The target is an MmcQ/YjbR family DNA-binding protein from Intrasporangiaceae.

Target sequence: MELGTIRYHALAKEGAWVDAPWEDQEVAKVADKVFCFLSDTWIGVKCAPSREEADEWLHRFPDDATPMPYLRQHGWNSLRLHGGIPDDQLEEAVDESYRLVVDGLPVARRPHGWSAVTGEATGQEAQ

Starting minibinder: NEEEQLREFAEELKRMTLKRVLKIIRMLVEAGAASSRYGRRMIRLALRVAPVLYRRERRRRGLPQ

Folding the sequences together gives this model.
Amino acid sequence: MELGTIRYHALAKEGAWVDAPWEDQEVAKVADKVFCFLSDTWIGVKCAPSREEADEWLHRFPDDATPMPYLRQHGWNSLRLHGGIPDDQLEEAVDESYRLVVDGLPVARRPHGWSAVTGEATGQEAQ
Amino acid sequence: NEEEQLREFAEELKRMTLKRVLKIIRMLVEAGAASSRYGRRMIRLALRVAPVLYRRERRRRGLPQ
């Protein structure tokens, strides 16, 4: 999968915006929180609430998934682009990261129309 | 174990630039690490190292205290 494709997928999420807190590192955010780190060769995503569940990715994709530096205890992995991870699973990982991050926001900071059941916002214009 | 991981993290920070340590602090906060005890410890360590790096970098550049 190309970086431009996965970046577009991340930015299509309701309330998503791009920041570049590092000169050569883009991140997708919702409210004040990162849900996807973007690089030419990998993405950084929260795969699970904790390390134990997130490690499933390392077993399924040992050549393409690694714990993210400094964030491993919080369930973040680096997932290689252009490797063995199917494109739809990379997109699902971004979806899950967005859901987990939004679930951690105070209710007032969540995207309008957010449903924890569907993992989506209404997609309609906010006020 | 947690203590050993934090010691290794502190050693890494001391070898970094101030700019990089500040970026790591921002990353930890914005990725939600402050929600856990381990993440808060990492942030506190980085906040303690940053002034040391600042003074070291000022000395190397010959800047005022």

All structures and outcomes here are model predictions, and none has been checked by experiment.

## Mutant 1: K23F+M42Y

K23F+M42Y scores below the starting design, which remains the working design. In the binder's second helix, Phe23 keeps the lysine's packing against target Trp22 and also reaches target Gln25. In the third helix, Tyr42 gives up the methionine's contact with target Tyr70. That loss may be the cost, but the pair hides each mutation's share.

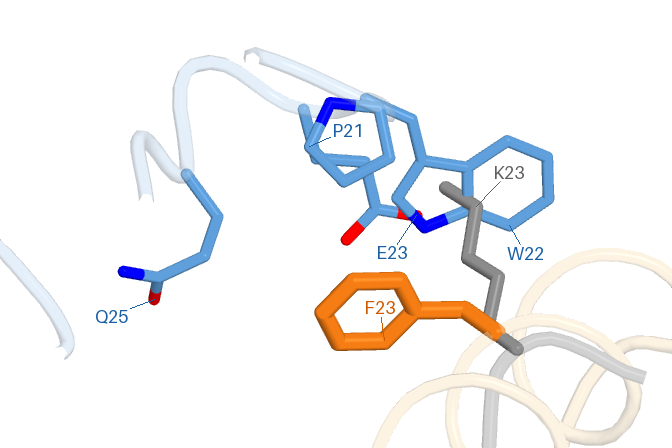
K23F beside target Trp22 and Gln25, with the old side chain gray, the new one orange and target residues blue. Here and below, any dashes link polar atoms that lie close in one sampled model; the description keeps to bonds found in a majority of the models.

## Mutant 2: R26V+L28I

R26V+L28I scores level with the working design and is not kept. Both sit in helix 2. Replacing Arg26 removes a salt bridge to target Asp19 and packing against target Pro21, but also a like charge near target Lys29, so the effects may cancel. Ile28 only grazes target Tyr70, where leucine packed, and binder Glu12 loses its hydrogen bond to that tyrosine.

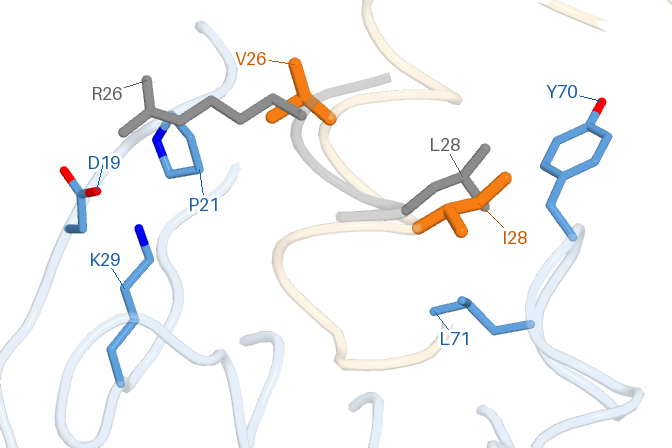
R26V+L28I with target Asp19, Pro21, Lys29, Tyr70 and Leu71.

## Mutant 3: Q5L

Q5L scores above the working design and replaces it. Glutamine and leucine alike just brush target Gln73 from helix 1, so the contacts do not explain the gain. Leucine's strong preference for helices might contribute.

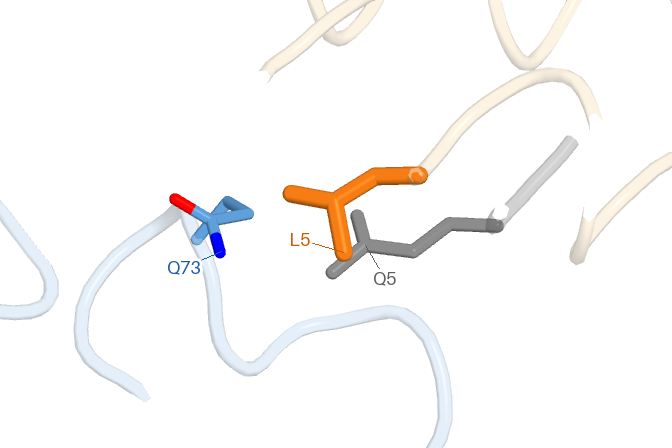
Q5L near target Gln73.

## Mutant 4: K23L

With K23L the score is essentially unchanged, and Lys23 stays. Leucine still lies against target Trp22, though without the backbone hydrogen bond that lysine makes to it in the working design. A positive charge appears unnecessary here.

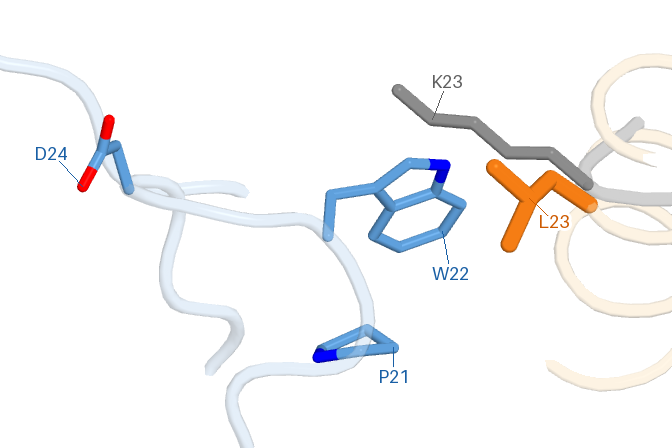
K23L with target Pro21, Trp22 and Asp24.

## Mutant 5: K23Y

K23Y also ties with the working design and is set aside. Tyrosine rests against target Trp22, while the backbone hydrogen bond and binder Arg26's packing on that tryptophan disappear. An aromatic ring fits, but offers no evident advantage.

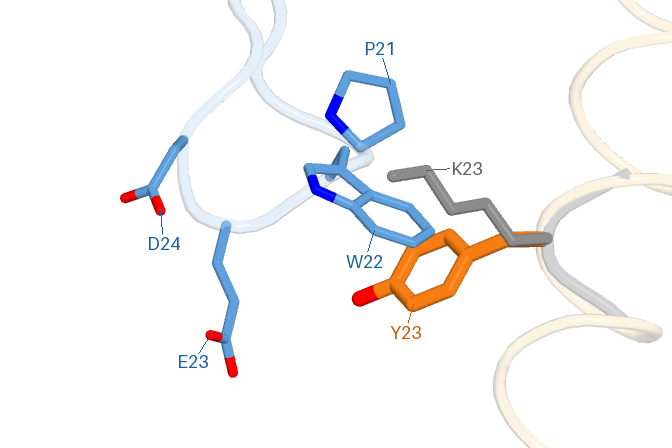
K23Y beside target Trp22 and its neighbors Pro21, Glu23 and Asp24.

## Mutant 6: A31Y

A31Y scores far below the working design and is dropped. Ala31, at the end of helix 2, nestles against target Leu71 and Trp76. The mutant cannot be placed reliably on the target, so its contacts are unknown. Most likely, a space that suits a methyl group cannot hold a ring.

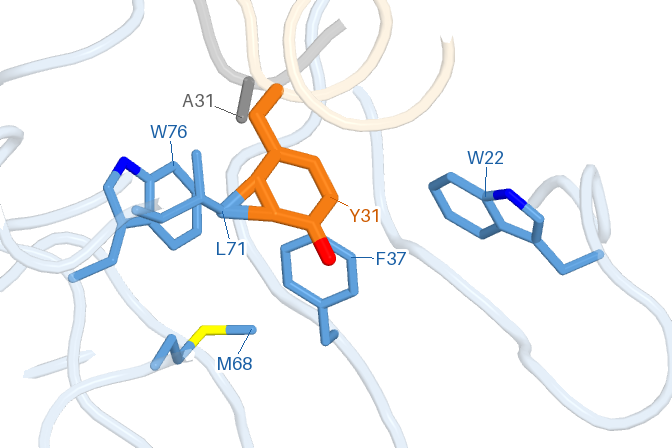
A31Y among target Trp22, Phe37, Met68, Leu71 and Trp76.

## Mutant 7: A33L

A33L scores below the working design, so alanine stays. From the loop after helix 2, Ala33 touches target His74. Leucine keeps that contact and adds target Leu71, but the extra bulk may strain the loop.

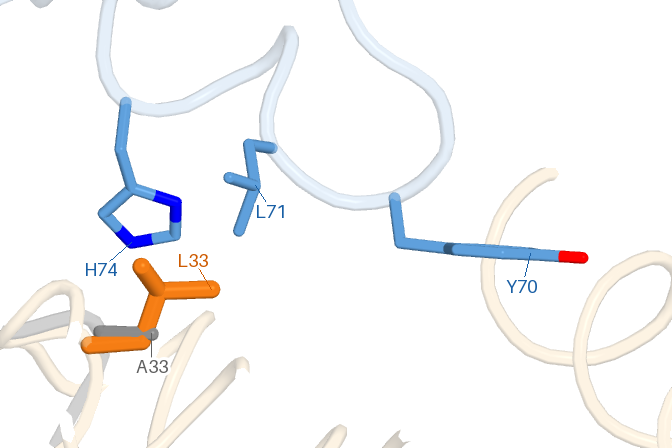
A33L with target Tyr70, Leu71 and His74.

## Mutant 8: E30L

E30L scores above the working design and is carried forward. Glu30, in helix 2, forms a salt bridge with target Lys29. Leucine trades it for packing against target Pro21, Trp22 and Val34, and keeps the backbone-to-backbone hydrogen bond with Val34. Binder Arg26 also no longer sits close to the like charge of target Lys29. Covering this hydrophobic patch seems worth more than the ion pair.

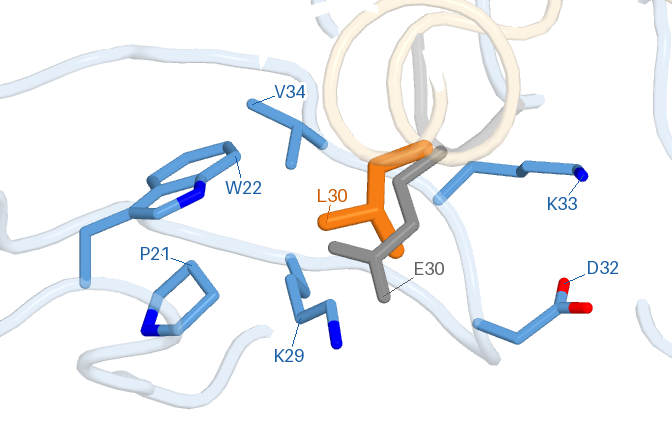
E30L with target Pro21, Trp22, Lys29 and Val34.

## Mutant 9: E12Y

The E12Y mutant scores below the working design and is discarded. Glu12, in helix 1, hydrogen-bonds to target Tyr70, whereas the new ring finds no lasting partner. The missing bond may be only part of the reason, since mutant 2 loses it without a net penalty.

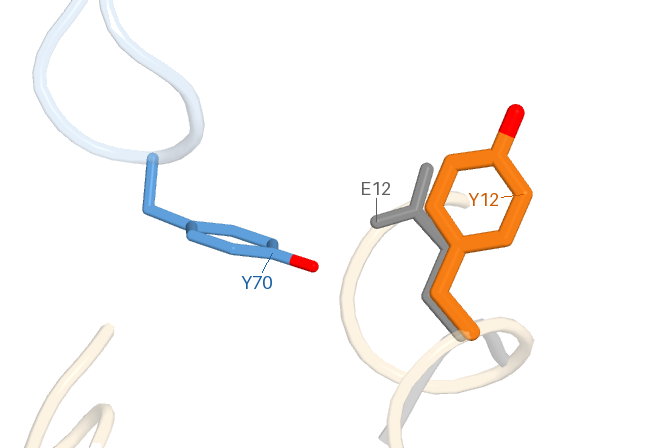
E12Y near target Tyr70.

## Mutant 10: A33N

A33N scores far below the working design and is not kept. Asparagine adds a hydrogen bond to target His74, and binder Ser36 and Tyr38 also engage that histidine. These gains do not account for the drop. With both leucine and asparagine faring poorly, the loop probably needs a small residue here.

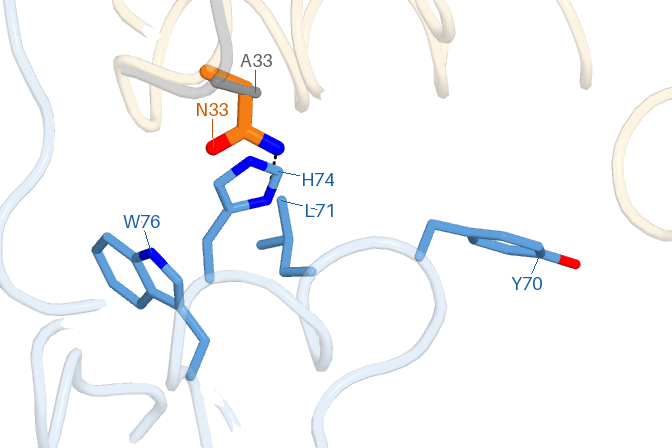
A33N with target Tyr70, Leu71, His74 and Trp76.

## Mutant 11: L18Y

L18Y scores about the same as the working design, which keeps its leucine. Neither side chain makes a persistent target contact from this spot early in helix 2, which likely explains the indifference.

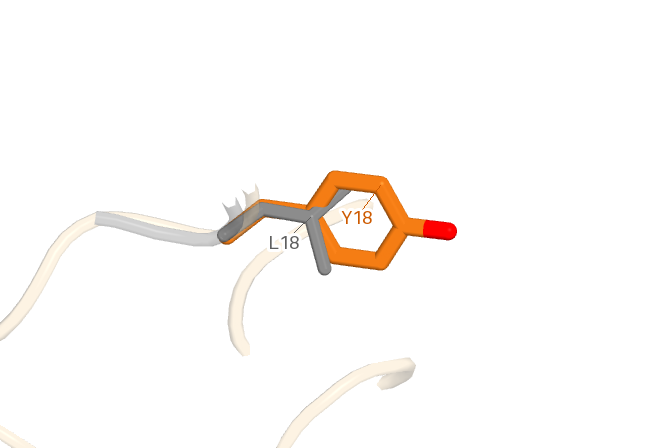
L18Y, with no target residue close enough to be drawn.

## Mutant 12: I24M+L28F

Together, I24M+L28F score below the working design and are dropped. In helix 2, Met24 packs against target Tyr70 as isoleucine does, and Phe28 presses on target Tyr70 and Leu71, which leucine only skims. Binder Glu12 gains packing on Tyr70 and binder Ser36 a hydrogen bond to target His74, but binder Met27 loses Tyr70. Crowding is plausible, though neither mutation can be singled out.

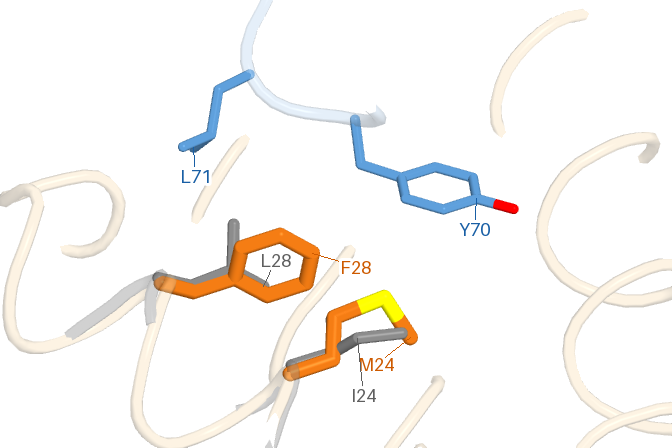
I24M+L28F beside target Tyr70 and Leu71.

## Mutant 13: V29L

V29L makes no real difference to the score, and valine stays. Either residue forms a backbone hydrogen bond from helix 2 to target Lys33, an interaction that seems unaffected by this modest change of side chain.

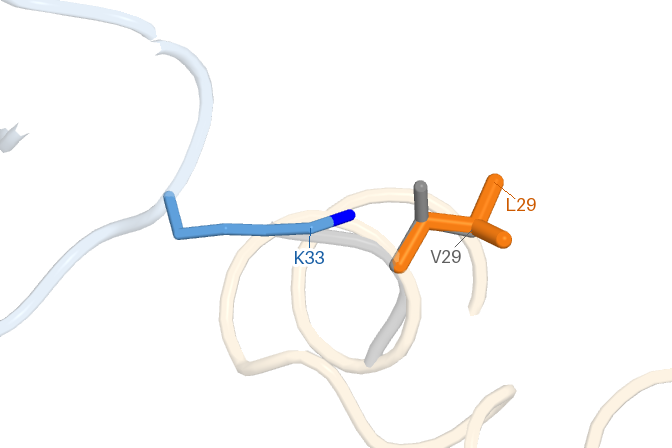
V29L next to target Lys33.

## Mutant 14: K23I+V49W

K23I+V49W scores above the working design, and both mutations are adopted. Ile23 continues the packing on target Trp22, while position 49, in helix 3, has no stable target contact before or after. Binder Lys19 gains a salt bridge to target Glu23, and binder Leu30 leaves Trp22. The new ion pair may help, but the credit cannot be divided between the mutations.

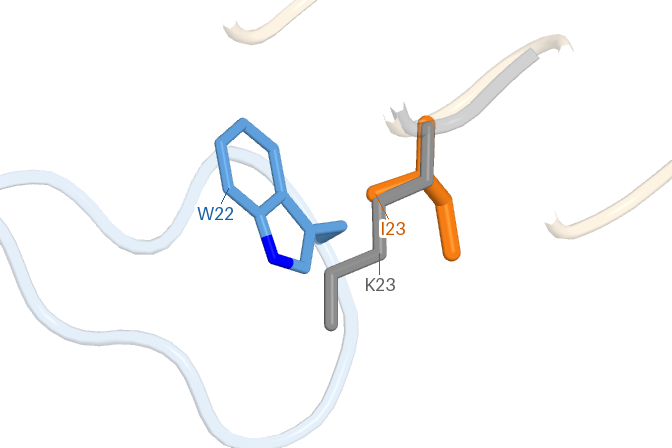
K23I against target Trp22.

## Mutant 15: I23P

I23P scores far below the working design and is rejected. Proline loses contact with target Trp22, and binder Lys19 loses its salt bridge, although binder Leu30 regains the tryptophan. Lacking a backbone NH, proline probably distorts helix 2, which carries much of the interface.

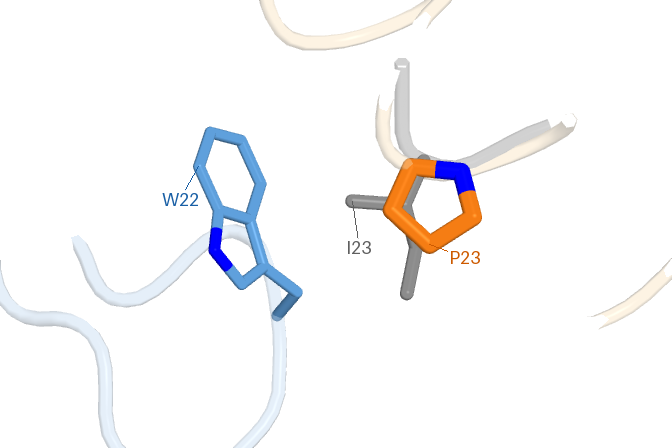
I23P near target Trp22.

## Mutant 16: I24V

I24V scores on a par with the working design, so Ile24 remains. Valine, one carbon smaller, still packs against target Tyr70, which is apparently enough. Binder Glu12's hydrogen bond to that tyrosine again goes without a net cost.

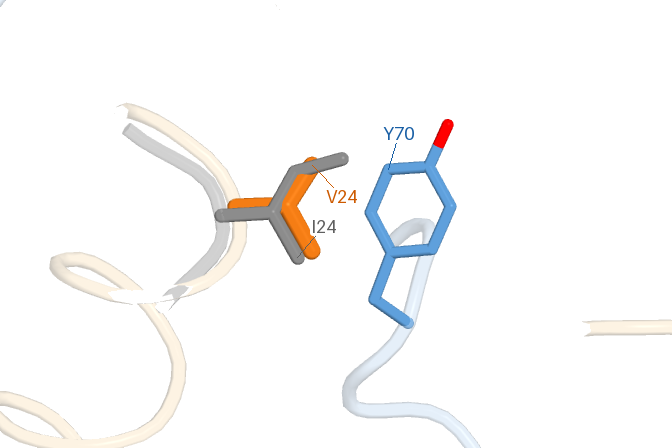
I24V against target Tyr70.

## Mutant 17: F9L+I23A

F9L+I23A scores below the working design, and neither mutation is kept. Leu9, in helix 1, preserves the phenylalanine's packing on target Tyr70. Ala23 hardly reaches target Trp22, though binder Leu30 picks up that contact. Thinner packing from position 23 is a likely cause, but Leu9 could share the cost.

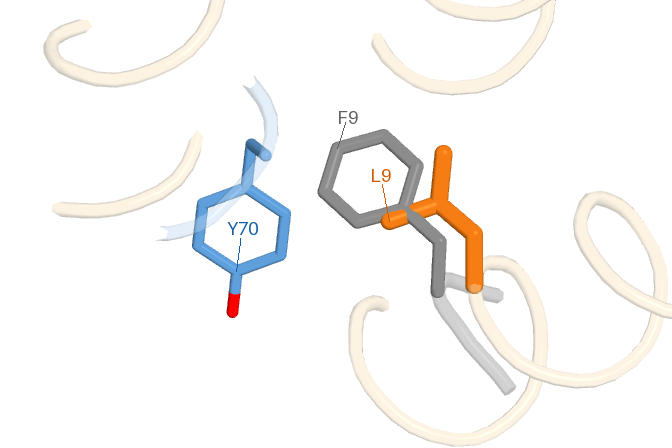
F9L beside target Tyr70.

## Mutant 18: F9M

F9M scores above the working design and takes its place. Methionine packs against target Tyr70 as phenylalanine does, while binder Leu28 gains target Leu71 and binder Met27 loses Tyr70. The flexible side chain may let the surrounding residues settle more comfortably.

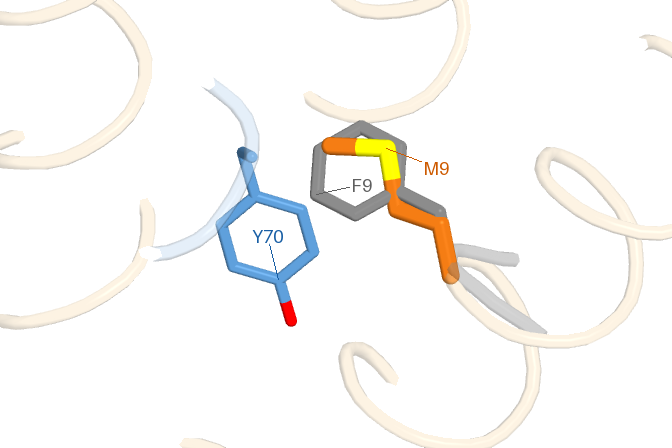
F9M against target Tyr70.

## The final design

The best design overall combines Q5L+F9M+K23I+E30L+V49W. It scores far above the start, and its interface is predicted with confidence.

Final sequence: NEEELLREMAEELKRMTLKRVLIIIRMLVLAGAASSRYGRRMIRLALRWAPVLYRRERRRRGLPQ

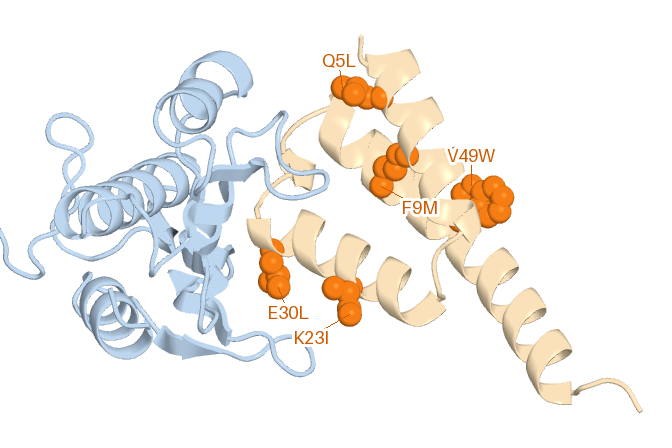
The final complex, with the target pale blue, the binder pale orange and side chains that differ from the start as orange spheres.

## What this target wants

The predictions favor hydrophobic side chains of moderate size over two regions of the target. Around target Tyr70 and Leu71, the binder supplies Met9, Met16, Ile24, Leu28 and Met42, with valine tolerated at 24. Around target Pro21, Trp22 and Val34, it supplies Ile23, Arg26 and Leu30, and Met27 spans the two regions. Leucine is favored over glutamate at binder position 30, while position 23 accepts several side chains long enough to reach the tryptophan.

Binder positions 31 and 33 appear to need small residues, with alanine fitting against target Leu71 and Trp76 at the first and His74 at the second. Binder Leu5 and Tyr38 cover target Gln73. Backbone hydrogen bonds link binder positions 29 and 30 to target Lys33 and Val34. Binder Glu12, Lys19 and Ser36 add polar contacts to target Tyr70, Glu23 and His74, respectively.

The predictions argue against larger residues at binder positions 31 and 33, proline at 23 and tyrosine at 12. They also caution against enlarging 24 and 28 together: added contacts do not by themselves raise predicted affinity.